# A nanobody against Immunity protein 50, change by change

A phenylalanine on a strand, flanked by charged and aliphatic side chains, marked the nanobody's site on Immunity protein 50 from Bacillaceae. All structures and binding effects here were computed, and none was tested experimentally.

Target sequence, possibly a single domain: MWNDYFSDDKFISMIYSNVPPLKNLRIEKIEISREGDRITIGFDLPMFPDKPPKKWLEKGYSTAFIEIDFFDIKEVNIQSNESSYRGDIEINKDNEADIFTVRIIGTVKTSIKAGVGIIQSVKGY

Starting nanobody: DVQLQASGGGSVQAGGSLRLSCVASQNILNFILKGWYRQVPGSQRERVALIVRGEPVYAGSVEGRFTISRDNAKNSIYLQMNNLKPEDSAVYYCRASHDGVYWGQGTQVTVSS

Predicted starting complex, target first:
């Protein structure tokens, strides 16, 4: 599953019995910052966790939101004709090349190649 | 503007050690990304070791042999390179980024068999 490529995926693995595939997602942002040094993708996970943190239940949250940062950018392409971003996200890592490859397919089309990928945050709302 | 000065390169036999230093012209404590790249002639610069939001991240080819560290009081980052191999020969560049991306001038590392 996509989360297995991240060394910091422990929290995701704890709140989901089965980590969901990244299909038909609301994508809140694709952000290029610091002269293209960092790419951030922020999106809703496709379903609320089956083992959510107790504080999420106490707050009445219904959605898990994740931000993933990519550094050591080798390539980025973003194309969109629409203002409402929705799509599938494919995340792979070529262990021999030590490269993350990210593709977004939907109302926004994106490809990213980066040497470093980090799960920045997982939040409820 | 931030200026970076890399040093500590040199020639060493395979199996040897070197320690690279990079001194910044100002405080880089809050810089999100800082660390080291290397370049062999005819190739693109490649990541060696970075500190990303305080966490070290290594290229697979150097993991277990190289250690990145920092001294915030001296505005410095370091790369301890142990068990050097001929394929580690390259120009090593330090990098820091915050509101922009800054590179050092590079320091040559040559490892002979």
């Amino acid at each position: 599953m996509w989360n297995d490529y991240f060394s910091d995926d422990k929290f995701i693995s704890m709140i989901y019995s089965n980590v969901p595939p990244l299909k038909n997602l609301r994508i809140e942002k694709i952000e290029i910052s610091r002269e293209g040094d960092r790419i951030t993708i922020g999106f809703d996970l496709p379903m609320f966790p089956d083992k959510p943190p107790k504080k999420w239940l106490e707050k009445g949250y219904s959605t898990a939101f994740i931000e993933i940062d990519f550094f050591d950018i080798k390539e980025v392409n973003i194309q969109s004709n629409e203002s409402s971003y929705r799509g599938d996200i494919e995340i792979n890592k070529d262990n021999e090349a030590d490269i993350f490859t990210v593709r977004i397919i939907g109302t926004v089309k994106t490809s990213i190649k980066a040497g470093v990928g980090i799960i920045q945050s997982v939040k409820g709302y | 503007d931030v200026q970076l000065q890399a040093s500590g390169g040199g020639s060493v036999q395979a199996g040897g050690s070197l320690r690279l230093s990079c001194v910044a012209s100002q405080n880089i404590l809050n810089f999100i990304l800082k660390g080291w790249y290397r370049q062999v002639p005819g190739s693109q610069r490649e990541r060696v070791a970075l500190i990303v939001r305080g966490e070290p991240v290594y290229a697979g080819s150097v993991e277990g042999r190289f250690t990145i560290s920092r001294d915030n009081a001296k505005n410095s980052i370091y790369l301890q390179m142990n068990n050097l191999k001929p394929e580690d020969s390259a120009v090593y560049y330090c990098r820091a980024s915050h509101d922009g991306v800054y590179w050092g001038q590079g320091t040559q590392v040559t490892v002979s068999s």

Numbering runs sequentially along each chain, without an antibody scheme. The phenylalanine was the target's F71, and the binder's I32, L33 and V52 lay against it. From the framework, binder Y37 hydrogen-bonded to target D72, while binder R47 formed salt bridges with target D72 and D98. Each mutant was built on and compared with the reference, the best design up to that point.

## R53S and R95F

The first mutant replaced two binder arginines. In CDR2, R53 had paired with target D69 and hydrogen-bonded to Q120, close to the like charge of R38. In CDR3, R95 had paired with target D37. The double change was predicted to reduce affinity, and no reliable pose emerged. Losing the salt bridges probably hurt, though the cost could not be divided between them.

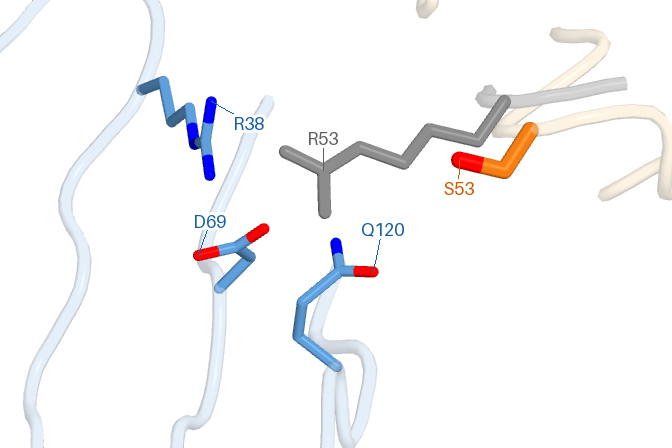
R53S beside target R38, D69 and Q120, with the old side chain gray, the new one orange and target residues blue. The close-ups each come from a single predicted structure, whose polar contacts are dashed; the discussion ignores those that don't recur across predictions.

## V52I

Binder V52, in CDR2, had rested on target F71 and I118. With isoleucine there, the modeled hold was tighter. I52 kept those partners and also reached V116, so its extra carbon presumably filled more of this hydrophobic patch. V52I entered the reference.

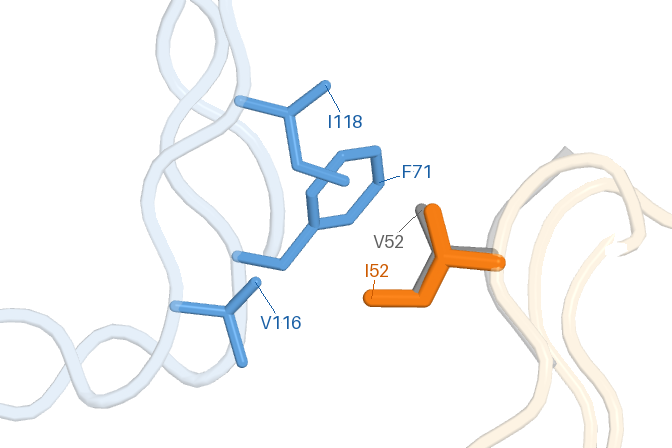
V52I with target F71, V116 and I118.

## I52R

The same position then took arginine, in place of the isoleucine lying across target F71, V116 and I118. I52R made predicted binding much weaker and left the pose uncertain. A long, charged side chain was probably hard to accommodate among nonpolar neighbors.

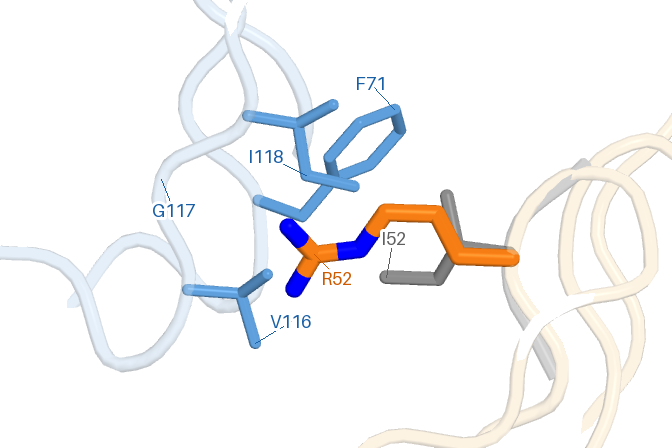
I52R, laid onto the earlier design's pose, with target F71, V116, G117 and I118.

## R53I

Isoleucine replaced binder R53, the partner of target D69 and Q120. This was an affinity-reducing change in the model. I53 only grazed R38, F71 and Q120. Binder I32 left target R34 for E35 and G36, and L33 also met G36. Relieving the repulsion from R38 apparently did not repay the lost polar bonds.

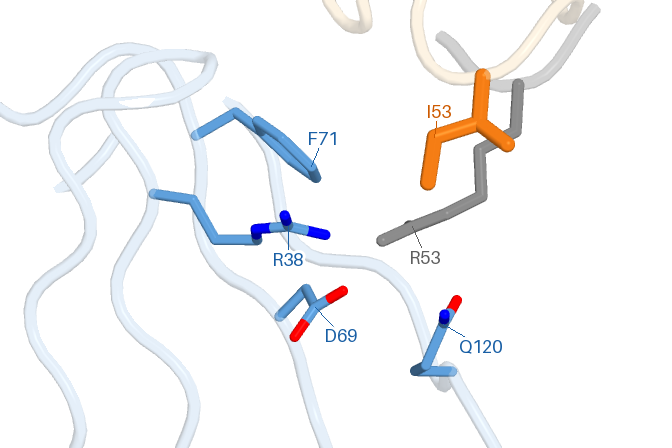
R53I with target R38, D69, F71 and Q120.

## R53S

Serine now replaced binder R53 alone, at its place beside target R38, D69 and Q120. The predicted hold was far looser. S53 made no lasting contact with the target, probably because its hydroxyl sat too near the backbone to reach arginine's partners.

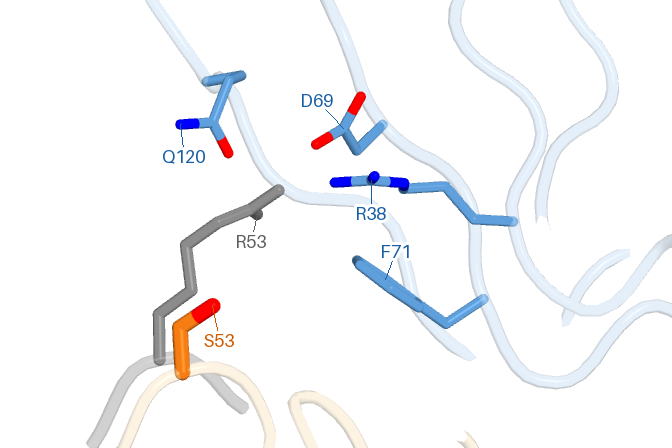
R53S with target R38, D69, F71 and Q120.

## V57L

Binder V57, farther along CDR2, had packed against target V116. Leucine made computed binding much weaker, and the complex had no dependable pose. The longer side chain may have fitted poorly, but no contacts were available to confirm that.

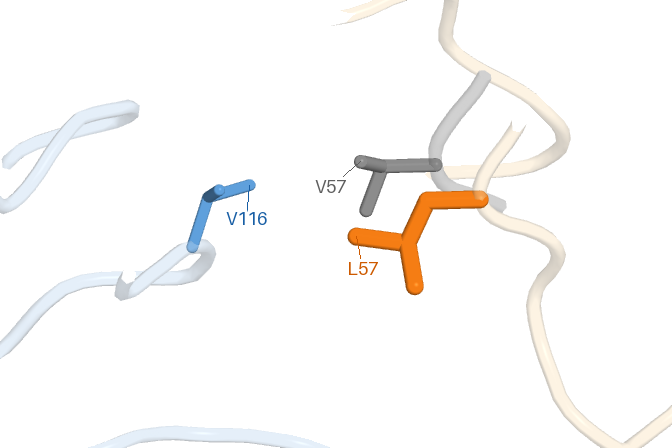
V57L beside target V116.

## A59W and H98F

Aromatic residues replaced binder A59 in CDR2, which had brushed target D98, and binder H98 in CDR3, whose backbone had hydrogen-bonded to target R34. The pair was predicted to reduce affinity sharply, and the binder could not be placed with confidence. Tryptophan may have crowded the interface's edge, though either change could have been responsible.

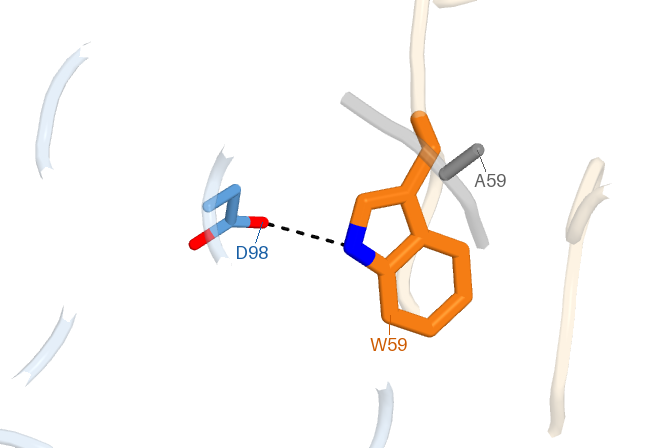
A59W beside target D98.

## G100Y

Binder G100, in CDR3, had made only glancing contact with target E35. Tyrosine there gave a much looser modeled hold. The ring found no consistent partner, and binder I32 lost target R34. The loop may have needed glycine's backbone freedom.

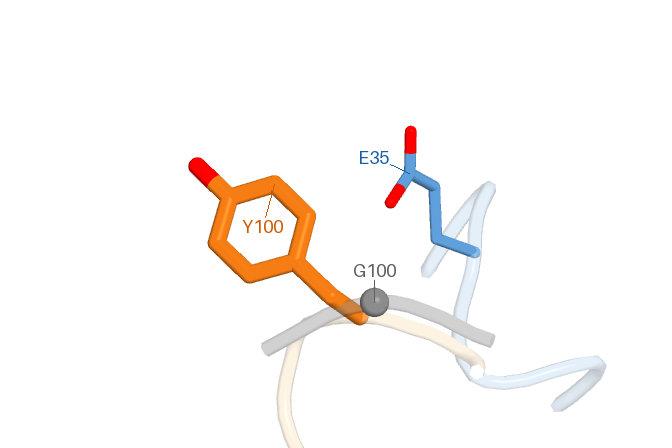
G100Y beside target E35.

## R53Y

Tyrosine was next to replace binder R53, still paired with target D69, bonded to Q120 and close to R38. R53Y made predicted binding stronger. Y53 hydrogen-bonded to both R38 and D69 and packed against F71 and Q120. A neutral hydroxyl that can donate and accept hydrogen bonds likely suited these opposite charges, while the ring supplied reach and packing. R53Y joined V52I in the reference.

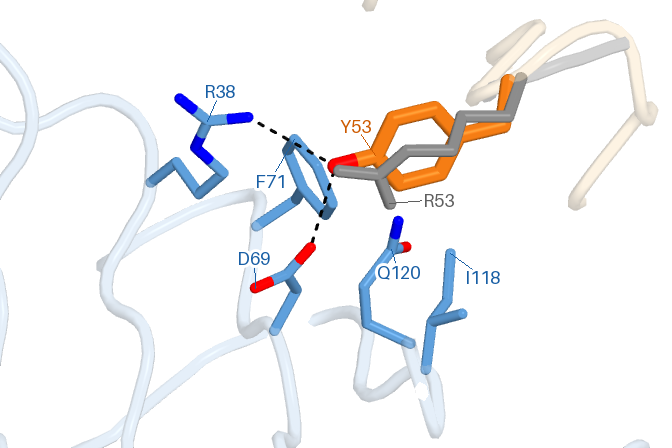
R53Y with target R38, D69, F71, I118 and Q120.

## Y53R and S97I

This mutant returned binder Y53, which bridged target R38 and D69, to arginine. It also put isoleucine at CDR3's S97, which had hydrogen-bonded to target D37. Together they were strongly affinity-reducing in the prediction, with no trustworthy pose. The preceding comparison suggested that Y53R contributed, but the share of S97I remained unknown.

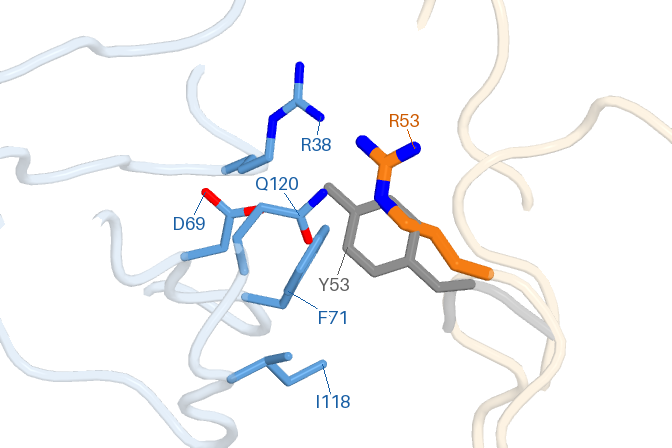
Y53R, laid onto the earlier design's pose, with target R38, D69, F71, I118 and Q120.

## I52L

Binder I52, against target F71, V116 and I118, was exchanged for its isomer leucine. The computed hold became far looser. L52 touched the same residues, but binder Y37 lost its hydrogen bond to D72, and R47 its packing on G115. Moving the branch away from the backbone may have shifted how the framework sat, although the local contacts did not explain so large a loss.

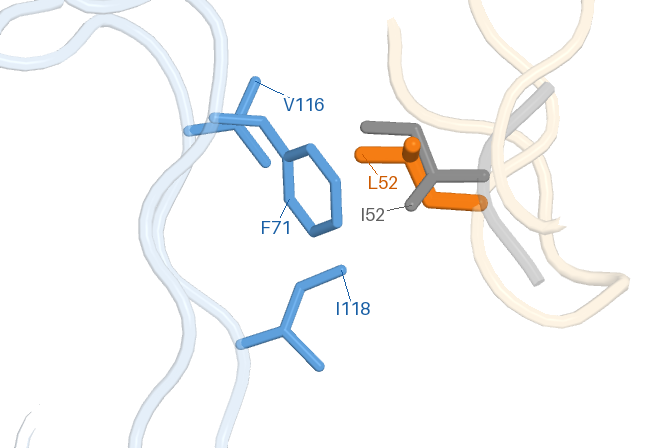
I52L with target F71, V116 and I118.

## Y53E

Glutamate replaced binder Y53, which had bonded to target R38 and D69 and leaned on F71 and Q120. Y53E made predicted binding much weaker. E53 formed a salt bridge with R38 and a hydrogen bond to Q120, but sat near the like charge of D69. Packing also disappeared between binder I32 and F71, R47 and G115, and I52 and I118. Either charge at this position seemed to attract one neighbor while repelling the other.

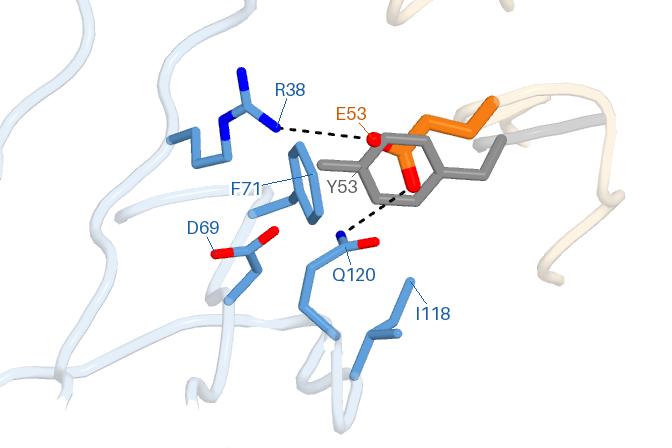
Y53E with target R38, D69, F71, I118 and Q120.

## L33F and D99Q

In CDR1, binder L33 had packed on target F71, and in CDR3, D99 had just reached target R34. Changing them to phenylalanine and glutamine lowered the expected affinity. F33 still met F71, Q99 skimmed E35, and binder V101 lost target D37. The larger ring found no new partner, and removing a negative charge near R34 may have hurt, but neither change was tested alone.

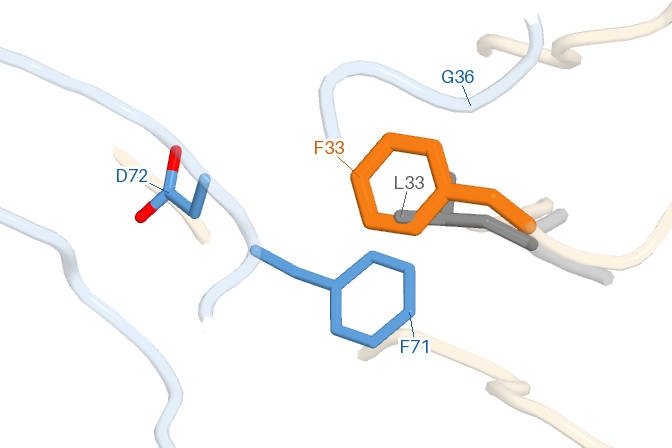
L33F with target G36, F71 and D72.

## V57N and S97M

Asparagine replaced binder V57, against target V116, and methionine replaced binder S97, the hydrogen-bond partner of target D37. The predicted hold was tighter. N57 stayed on V116, while M97 packed against R34, D37 and F71. Binder H98 regained its backbone bond to R34 and V101 met E35, although R47 lost packing on G115. Methionine's flexible reach offered a plausible explanation, but the gain belonged to the pair, and both entered the reference.

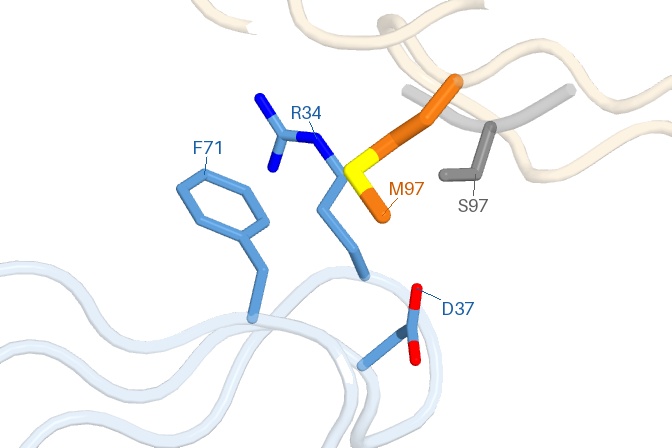
S97M with target R34, D37 and F71.

## M97W

Tryptophan replaced binder M97, which had lain among target R34, D37 and F71. M97W made modeled binding weaker. W97 packed on E35 instead, and the neighboring H98 lost its backbone bond to R34. The rigid indole was probably too bulky for the space methionine had occupied.

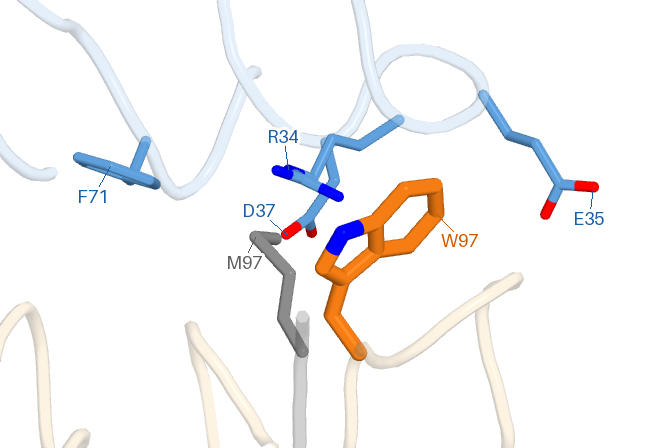
M97W with target R34, E35, D37 and F71.

## H98Q

Binder H98, bonded through its backbone to target R34, became glutamine. The change was predicted to be roughly neutral for affinity. Q98 kept the bond, as seemed reasonable for a main-chain interaction, and the reference retained histidine.

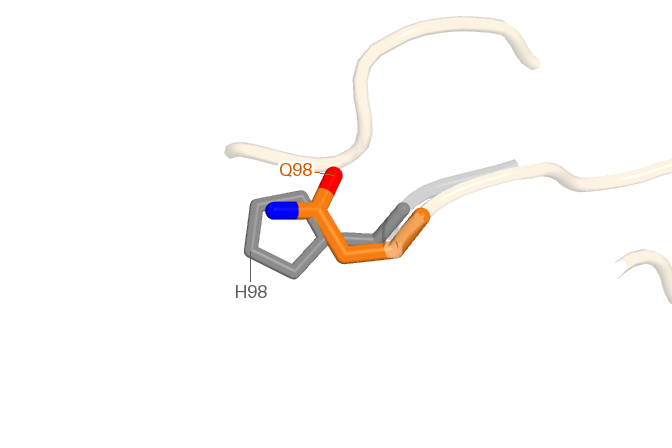
H98Q, with no target residue close enough to be drawn.

## I52V and Y53R

Two CDR2 positions reverted to their starting residues. Binder I52 had covered target F71, V116 and I118, while Y53 had bonded to R38 and D69 and packed on F71, I118 and Q120. The computed hold was looser. V52 no longer reached V116, R53 merely packed on Q120, and binder V101 lost target E35. This agreed with the separate gains from V52I and R53Y.

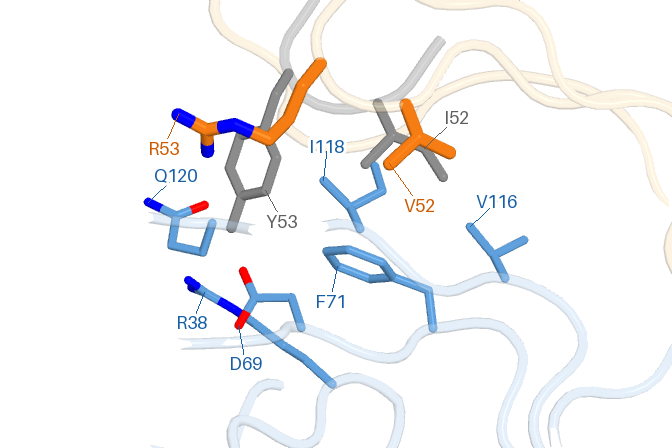
Y53R and I52V with target R38, D69, F71, V116, I118 and Q120.

## I32A and R95I

Alanine replaced binder I32, which had rested on target F71, and isoleucine replaced binder R95, the salt-bridge partner of target D37. The pair made predicted binding much weaker. Neither new residue kept a stable target contact. Lost hydrophobic packing and lost charge pairing could each have contributed.

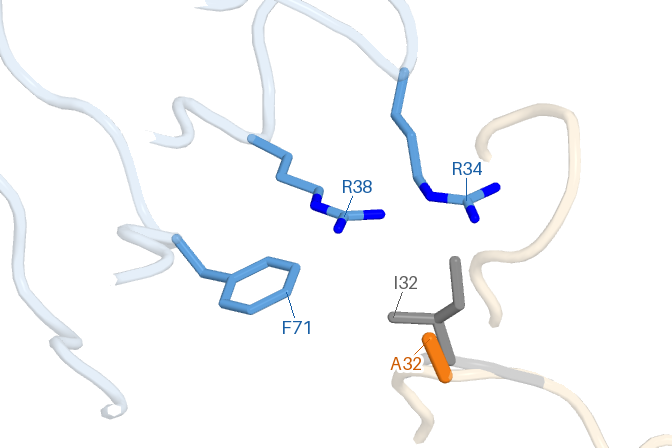
I32A with target R34, R38 and F71.

## The final design

The best design carried V52I, R53Y, V57N and S97M. It was predicted to bind far better than the start, with a confidently modeled interface.

Final sequence: DVQLQASGGGSVQAGGSLRLSCVASQNILNFILKGWYRQVPGSQRERVALIIYGEPNYAGSVEGRFTISRDNAKNSIYLQMNNLKPEDSAVYYCRAMHDGVYWGQGTQVTVSS

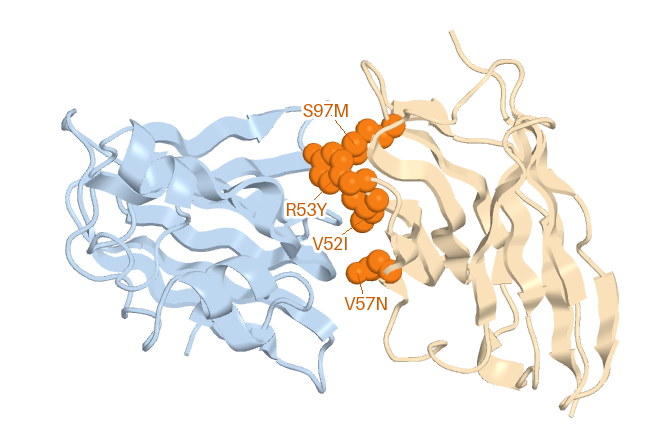
The final complex, with the target pale blue, the binder pale orange and side chains that differ from the start as orange spheres.

## What the target favored

The predictions favored close packing around target F71, supplied by binder I32, L33, I52, Y53 and M97. Position 52 did best with a beta-branched hydrophobic residue long enough to reach V116. Position 53 did best with a neutral aromatic residue able to hydrogen-bond to both R38 and D69. At 97, flexible methionine was preferred to tryptophan, though its gain over serine came together with V57N.

Polar contacts surrounded this core. Binder Y37 and R47 held target D72, with R47 also reaching D98, and were never varied. Binder R95 paired with target D37, and both mutants lacking it fared worse, each alongside another change. Position 98 bonded through its backbone and tolerated glutamine.

The models argued against arginine or leucine at 52, against charged, short or purely aliphatic residues at 53, and against leucine at 57 or tyrosine in place of G100. Added bulk was favored where its shape and chemistry matched the target surface within reach.